# Mutating a nanobody against a DUF982 protein

The target is a DUF982 domain-containing protein from Phyllobacteriaceae: MNRGYFSPPVTVALLIDRVGVYRNVLSAEEAARLLVGYWPKKGRAKRFAAMRACLEVGEGRADAKVARAAFIAAVHEAEIYVKD

The starting nanobody, numbered sequentially along its chain: DVQLVESGGGLVNPGGSLRLSCAASGRTSSIGVMGWFRQAPGKEREFVVAILTKGGGSDAVSLEGRFTISRDNAKNTVYLQINSLRPEDTAVYYCASLTPGGTSGSTEEDYVDYWGQGTLVTVSS

The two are predicted to dock like this:
């Protein structure tokens, strides 16, 4: 499967086990692992769109830029902070 | 196409545990994500948890609280372990799968390409 490397990476602040951590998301594969994990209950529609986009990159059906944009949209919907 | 068959539902006492299974058959190589939704009486079906069926990563994912999803890719099967069951966990639990190139829409369910028939979990009160 294509890993789908992001250029540039996306850095997000996640709440993992009640601890806020920054995670550098380097690829569509890494984004997919986060998307299937714990996600805020509100604003989840774009979460699944991003999952779909990441799967399509892995199959060579889409460019990593598409998954990167979808992932950023999902994190914004979830009110997850994206570091500049 | 893909068929998903759930099993393991039943009646349990509060504080008990259940392990649900979902076996996939057919064109299983097309599946990228498998997971679980549930629908409590009088409520909308809601997403519970999922796991990737392809790529790297752990064969099991534990989420905060009482739910653990695990995969056995050799059997094309995922499991949902539910611990410390409460009456509010009473629901029909549906296995769901997503594939590349599948459907899209405005809700989480619109992205699910295949559903199982559902298995009922009842927690007595």
């Amino acid at each position: 499967m294509n890993r789908g490397y992001f250029s540039p990476p996306v850095t997000v602040a996640l709440l993992i086990d009640r601890v806020g951590v920054y995670r550098n998301v380097l690829s569509a594969e890494e984004a997919a692992r986060l998307l299937v994990g714990y996600w805020p209950k509100k604003g989840r529609a774009k979460r699944f769109a991003a999952m779909r986009a990441c799967l399509e990159v892995g199959e060579g059906r889409a460019d990593a830029k598409v998954a990167r944009a979808a992932f950023i949209a999902a994190v914004h919907e979830a009110e997850i902070y994206v570091k500049d | 196409d893909v068929q998903l068959v759930e099993s393991g539902g039943g009646l349990v006492n509060p504080g008990g545990s259940l392990r649900l299974s979902c076996a996939a058959s057919g064109r299983t190589s097309s599946i990228g994500v498998m997971g679980w939704f549930r629908q409590a009486p009088g409520k909308e079906r809601e997403f519970v948890v999922a796991i990737l069926t392809k790529g790297g990563g752990s064969d099991a994912v534990s989420l905060e609280g009482r739910f653990t999803i695990s995969r056995d890719n050799a059997k094309n099967t995922v499991y949902l372990q539910i611990n410390s069951l409460r009456p509010e966990d009473t629901a029909v639990y549906y296995c769901a799968s997503l594939t590349p190139g599948g459907t899209s829409g405005s809700t989480e369910e619109d992205y699910v390409d295949y559903w199982g028939q559902g298995t009922l979990v009842t927690v007595s009160s």

Nothing here is tested in an assay, so all structures and effects on binding are a model's predictions.

Step 1. The binder takes phenylalanine in place of Leu52, arginine in place of Lys54 and isoleucine in place of Ser104, and ranks far worse. In the parent sequence, Leu52 rests on target Ala32, Arg33 and Val36, Lys54 pairs with target Glu59, and Ser104 is peripheral. The variant cannot be placed reliably, leaving the cause open.

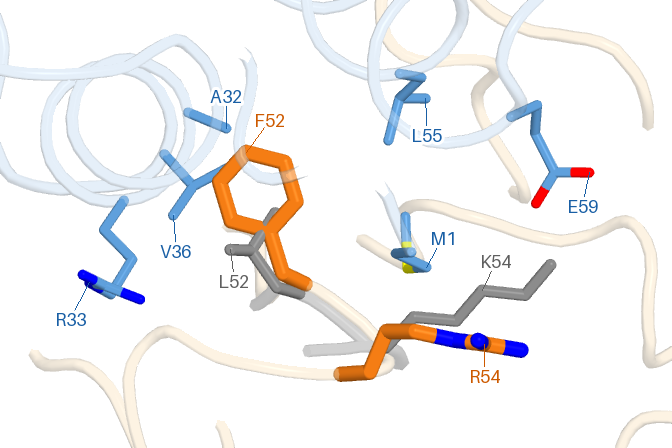
Phenylalanine in place of Leu52 and arginine in place of Lys54, overlaid on the parent pose, with old side chains gray, new ones orange and target residues, including Val36 and Glu59, blue. Each close-up shows one of several predicted models, with close polar atoms joined by dashes; the text counts only contacts that most of the models share.

Step 2. Phenylalanine in place of Leu98, with isoleucine in place of Tyr111, is strongly disfavored by the calculation. Both original CDR3 residues lie against target Phe48. Reshaping them together may spoil the fit around that ring, though no dependable pose shows this.

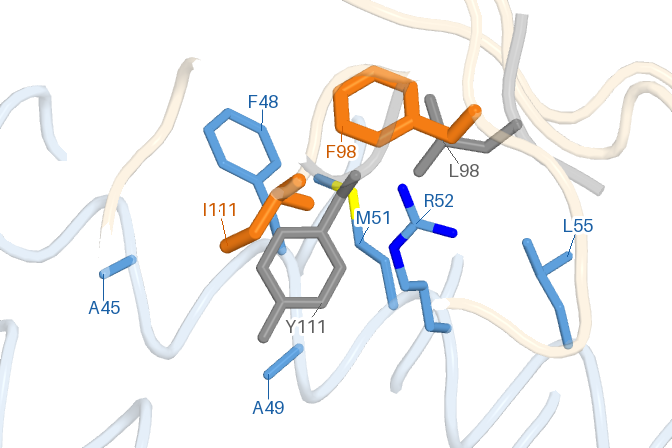
Phenylalanine in place of Leu98 and isoleucine in place of Tyr111, near target Phe48.

Step 3. With glutamate in place of Ala50 and isoleucine in place of Leu98, the predicted effect is negative. Glu50 gains a salt bridge to target Arg47, while position 98 loses target Met51. The bridge may not repay the cost of holding a charge against the target's nonpolar Val36 and Phe48.

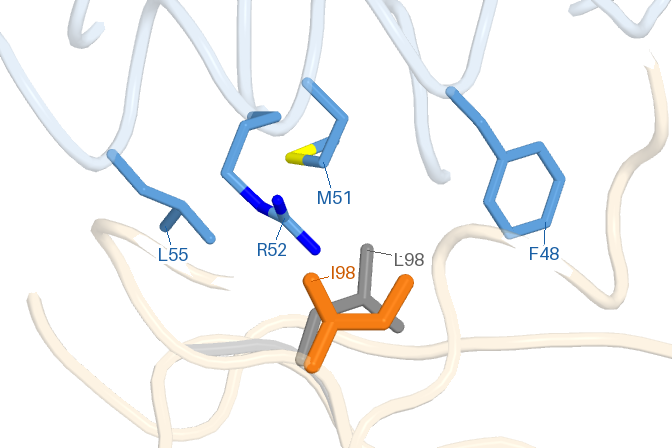
Isoleucine in place of Leu98, near target Phe48 and Met51.

Step 4. Alanine in place of both Gly32 and Leu52 ranks far worse. Gly32 only grazes target Leu55, whereas Leu52 covers part of a target helix. A methyl group probably covers too little of it, but the new pose is uncertain.

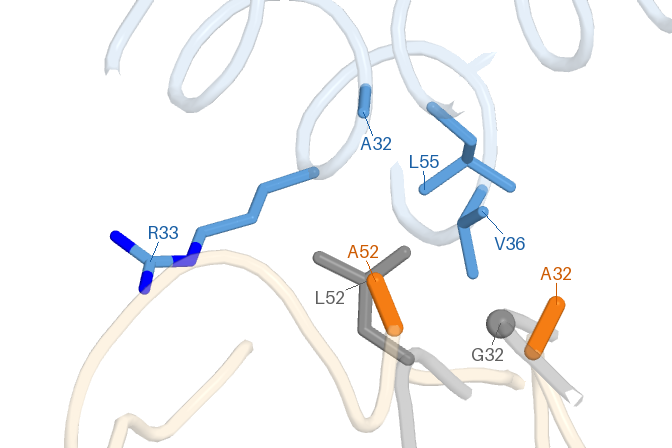
Alanine in place of Gly32 and Leu52, near target Val36 and Leu55.

Step 5. Isoleucine in place of Val33, with tyrosine in place of Gly57, ranks better. One carbon larger, Ile33 in CDR1 keeps target Val36 and Leu55 and also reaches Met51. Tyr57 in CDR2 leans on target Arg33, which glycine scarcely met. Either gain in packing could be responsible, and both mutations join the parent sequence.

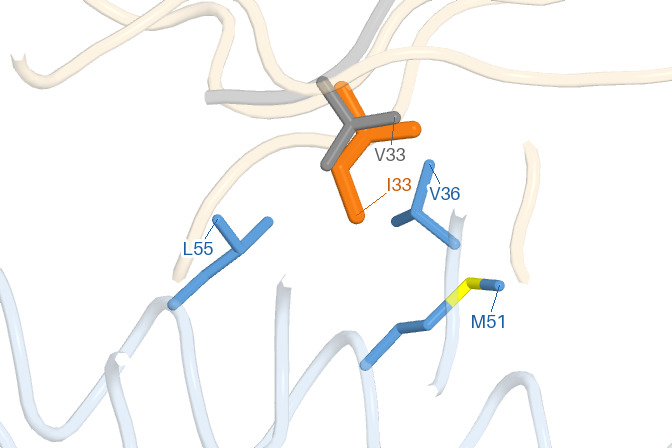
Isoleucine in place of Val33, near target Val36, Met51 and Leu55.

Step 6. Leucine in place of Ala50, isoleucine in place of Leu52 and leucine in place of Gly101 have a strongly negative predicted effect. Ala50 and Leu52 sit by target Val36, and the Gly101 backbone hydrogen-bonds to target Glu56. Without a trustworthy pose, crowding by the added bulk is only a guess.

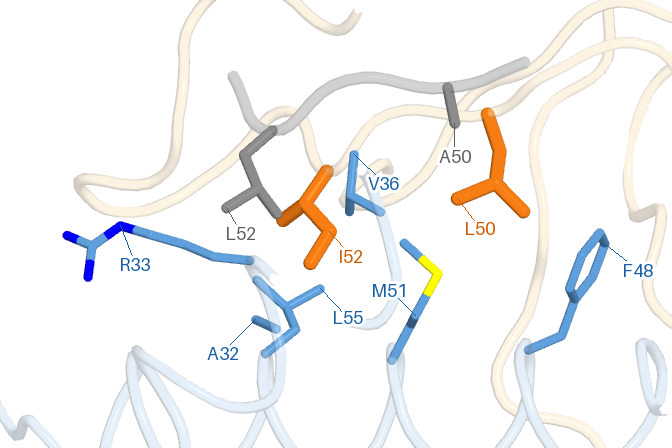
Leucine in place of Ala50 and isoleucine in place of Leu52, near target Val36.

Step 7. Phenylalanine in place of Leu52, with asparagine in place of Ser58, is favored, and both are carried forward. The ring keeps target Ala32 and Val36, gives up Arg33 and adds Met51 and Leu55, spanning a hydrophobic patch. Asn58 merely brushes target Arg33, so the ring is the likelier contributor. The result of step 1 therefore probably reflects its other mutations or its different parent sequence.

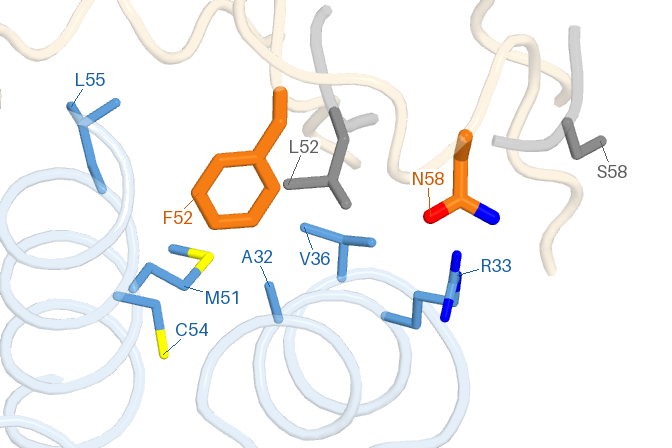
Phenylalanine in place of Leu52 and asparagine in place of Ser58, near target Arg33, Met51 and Leu55.

Step 8. Given valine in place of Thr103 and aspartate in place of Tyr111, the binder ranks worse. Both positions lose backbone hydrogen bonds to target Arg52, and the tyrosine's contact with target Ala49 disappears. A new salt bridge from Asp111 to that arginine apparently falls short of compensating.

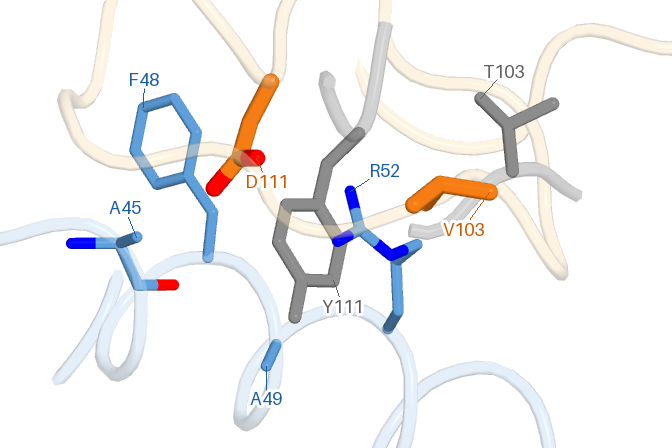
Valine in place of Thr103 and aspartate in place of Tyr111, near target Phe48 and Arg52.

Step 9. Phenylalanine in place of Tyr111 and glutamate in place of Asp113 are together disfavored. Phe111 packs more broadly but loses the backbone bond to target Arg52, and Glu113 drops the salt bridge to it. Keeping the charge seems insufficient when the side chain's reach changes.

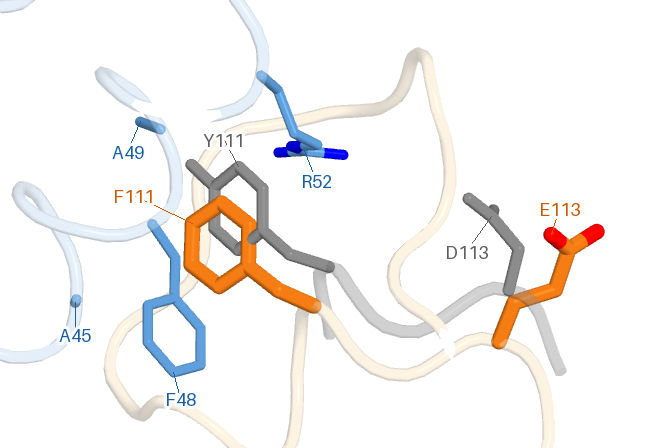
Phenylalanine in place of Tyr111 and glutamate in place of Asp113, near target Phe48 and Arg52.

Step 10. For glutamine in place of Tyr57 and leucine in place of Gly102, the predicted effect is sharply negative. In the parent sequence, Tyr57 lies on target Glu29 and Ala32, and the Gly102 backbone bonds to target Arg52. Either site could suffer, as the model settles on no clear arrangement.

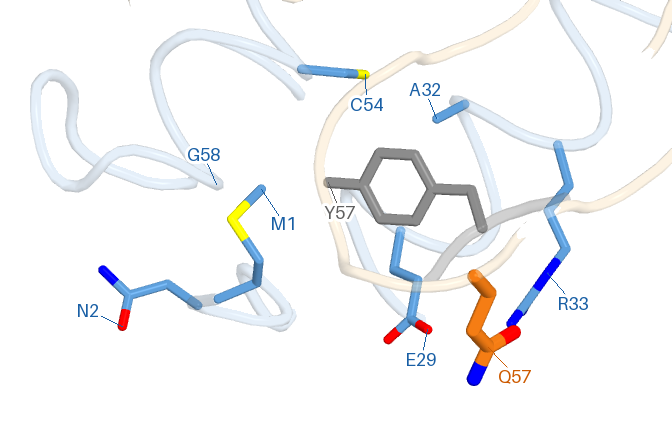
Glutamine in place of Tyr57, overlaid on the parent pose near target Glu29 and Ala32.

Step 11. Glutamate in place of Pro100, with phenylalanine in place of Gly102, ranks much worse. Pro100 rests on target Leu55 and Arg61. The variant's pose is unresolved, but the target's nearby Glu56 and Glu59 might repel another acid, and a ring might distort the loop at position 102.

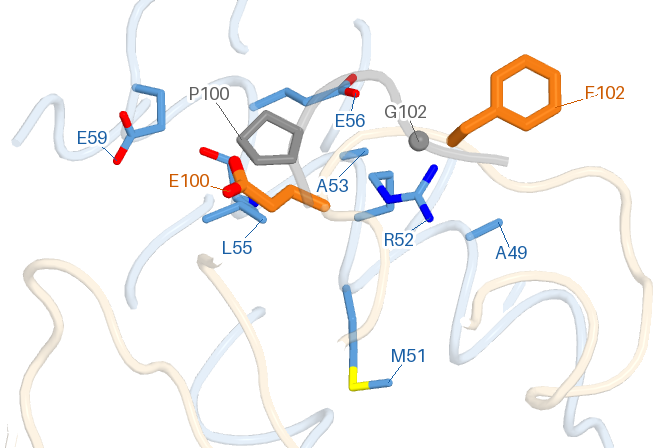
Glutamate in place of Pro100 and phenylalanine in place of Gly102, overlaid on the parent pose near target Arg52 and Glu56.

Step 12. Aspartate in place of Gly102 and threonine in place of Glu108 give a negative predicted effect. Despite its complementary charge, Asp102 hardly engages target Arg52, and the backbone bond is lost. The shorter Thr108 keeps target Phe48 but no longer reaches Arg44.

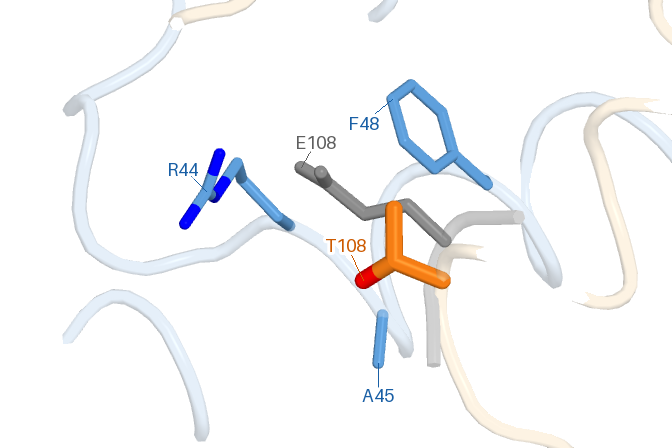
Threonine in place of Glu108, near target Arg44 and Phe48.

Step 13. Tryptophan in place of Glu108, with asparagine in place of Asp113, is heavily disfavored. Trp108 loses target Arg44, and neutral Asn113 cannot keep the salt bridge to target Arg52. Removing two acids plausibly suits this basic stretch of helix poorly.

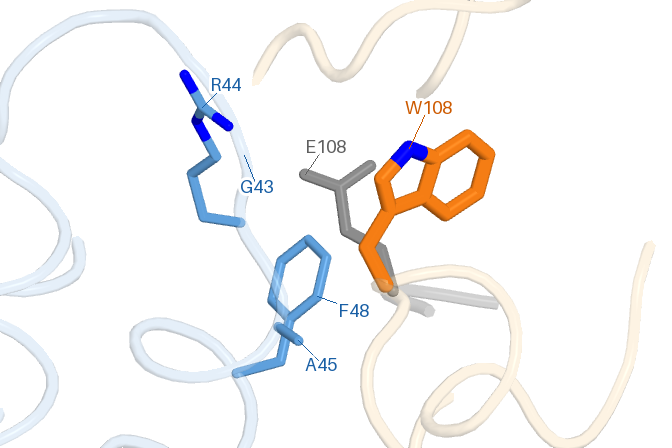
Tryptophan in place of Glu108, near target Arg44 and Phe48.

Step 14. With leucine in place of Ile33 and glutamine in place of Thr99, the design ranks worse. Leucine, branching farther from the backbone, holds target Met51 but lets go of Leu55. Gln99 loses threonine's backbone bond to target Arg52. Either loss could matter.

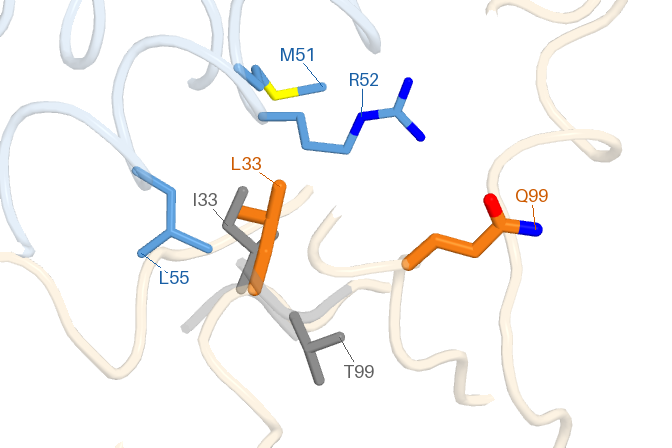
Leucine in place of Ile33 and glutamine in place of Thr99, near target Arg52 and Leu55.

Step 15. Proline in place of Gly32 and serine in place of Thr99 are strongly disfavored by the calculation. Gly32 borders target Leu55, and Thr99 bonds to target Arg52. Proline may force CDR1 out of shape, but there is no reliable structure to check.

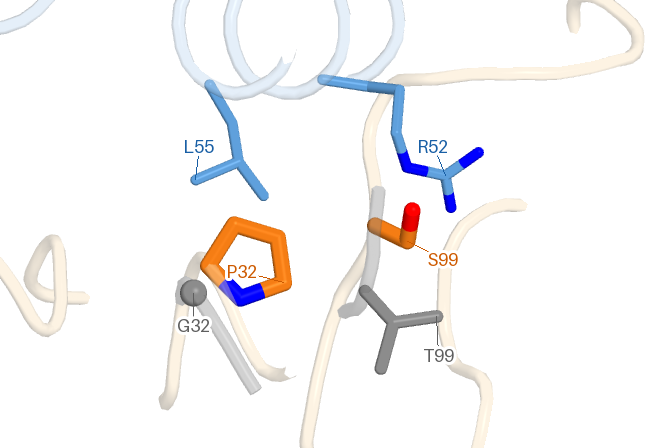
Proline in place of Gly32 and serine in place of Thr99, overlaid on the parent pose near target Arg52 and Leu55.

Step 16. Aspartate in place of Gly55, leucine in place of Pro100 and aspartate in place of Ser106 have a large positive predicted effect. Leu100 keeps target Leu55 and Arg61 and recovers Glu56 and Glu59, which proline touched in the starting design. Binder Gly56 and Asn58 gain hydrogen bonds to target Arg33, although binder Lys54 loses its salt bridge. The aspartates make little contact, which points to leucine, though their charge could also help. All three enter the parent sequence.

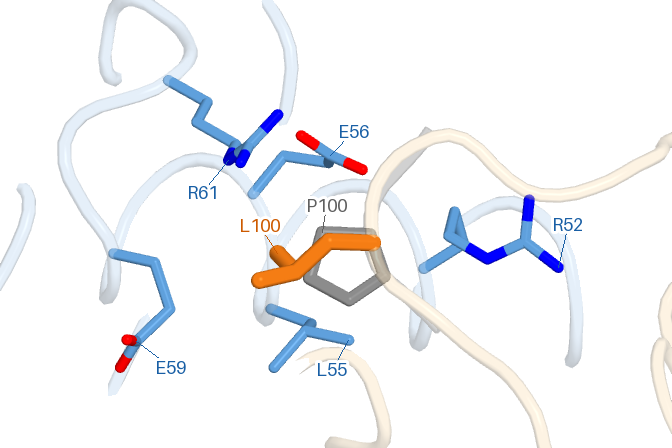
Leucine in place of Pro100, near target Leu55, Glu56, Glu59 and Arg61.

Step 17. Leucine in place of Ile33, now with proline in place of Ala50, ranks worse. Pro50 gains packing on target Val36, Arg47 and Met51, yet Leu33 again loses target Leu55. The repeat suggests that isoleucine fits better, although neither step isolates the mutation.

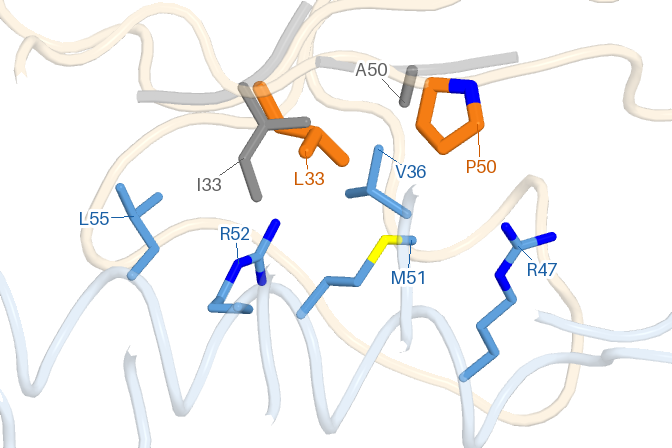
Leucine in place of Ile33 and proline in place of Ala50, near target Met51 and Leu55.

Step 18. Threonine in place of Gly102, with glutamate in place of Asp106, is strongly disfavored. Position 106 stays at the fringe, by target Ala45, while Thr102 loses the backbone bond to target Arg52, making it the likelier cause.

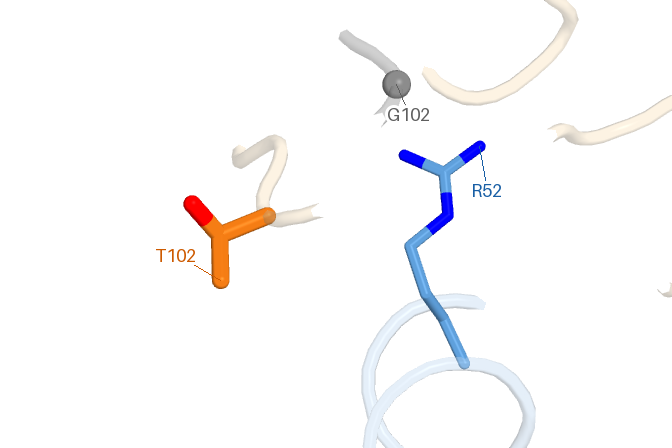
Threonine in place of Gly102 by target Arg52, with the parent overlaid on the new pose.

Step 19. Asparagine in place of Asp55 and serine in place of Gly102 rank far worse. Asn55 gains a hydrogen bond to the backbone of target Leu55, but CDR2 loses its bonds to target Arg33. Ser102 retains the bond to target Arg52, so losing that bond cannot explain every result at this position.

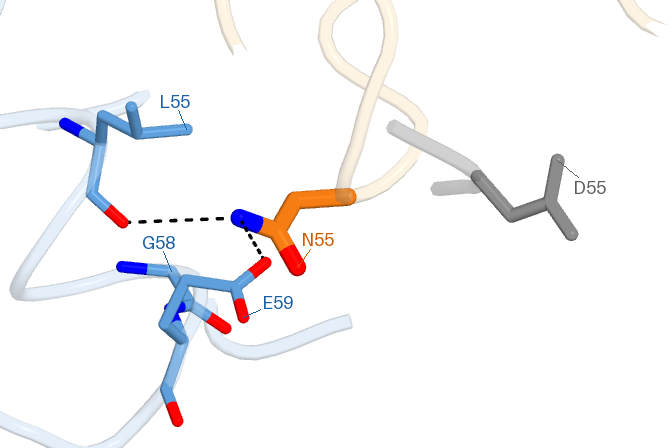
Asparagine in place of Asp55 near target Leu55 and Gly58, with the parent overlaid on the new pose.

The best design comes from step 16 and includes the mutations of steps 5 and 7. It ranks far better than the start, with a confidently predicted interface: DVQLVESGGGLVNPGGSLRLSCAASGRTSSIGIMGWFRQAPGKEREFVVAIFTKDGYNDAVSLEGRFTISRDNAKNTVYLQINSLRPEDTAVYYCASLTLGGTSGDTEEDYVDYWGQGTLVTVSS

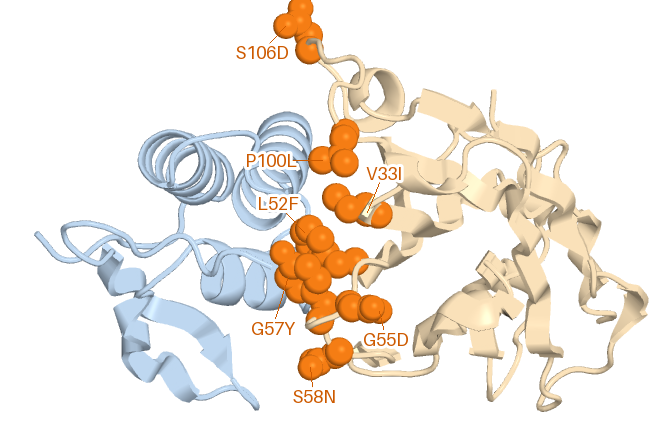
The final complex, with the target pale blue, the binder pale orange and the mutated side chains as orange spheres.

Against this target, the predictions favor hydrophobic cover for its Ala32, Val36, Met51 and Leu55. The binder supplies this with isoleucine at 33, aromatic rings at 52 and 57, and leucine at 100. Binder Phe37, Phe47, Leu98 and Tyr111 gather around target Phe48.

The favored polar contacts center on target Arg52, held by the backbones of binder Thr99, Gly102, Thr103 and Tyr111 and by the charge of Asp113. Binder Glu108 pairs with target Arg44, and binder Gly56 and Asn58 hydrogen-bond to target Arg33.

The calculation disfavors variants that replace the binder's glycines at 32, 101 or 102, enlarge Ala50, or alter the acids at 108 and 113. Because mutations always come in groups, these preferences are inferences, but they argue for extending nonpolar packing while leaving the network around target Arg52 intact.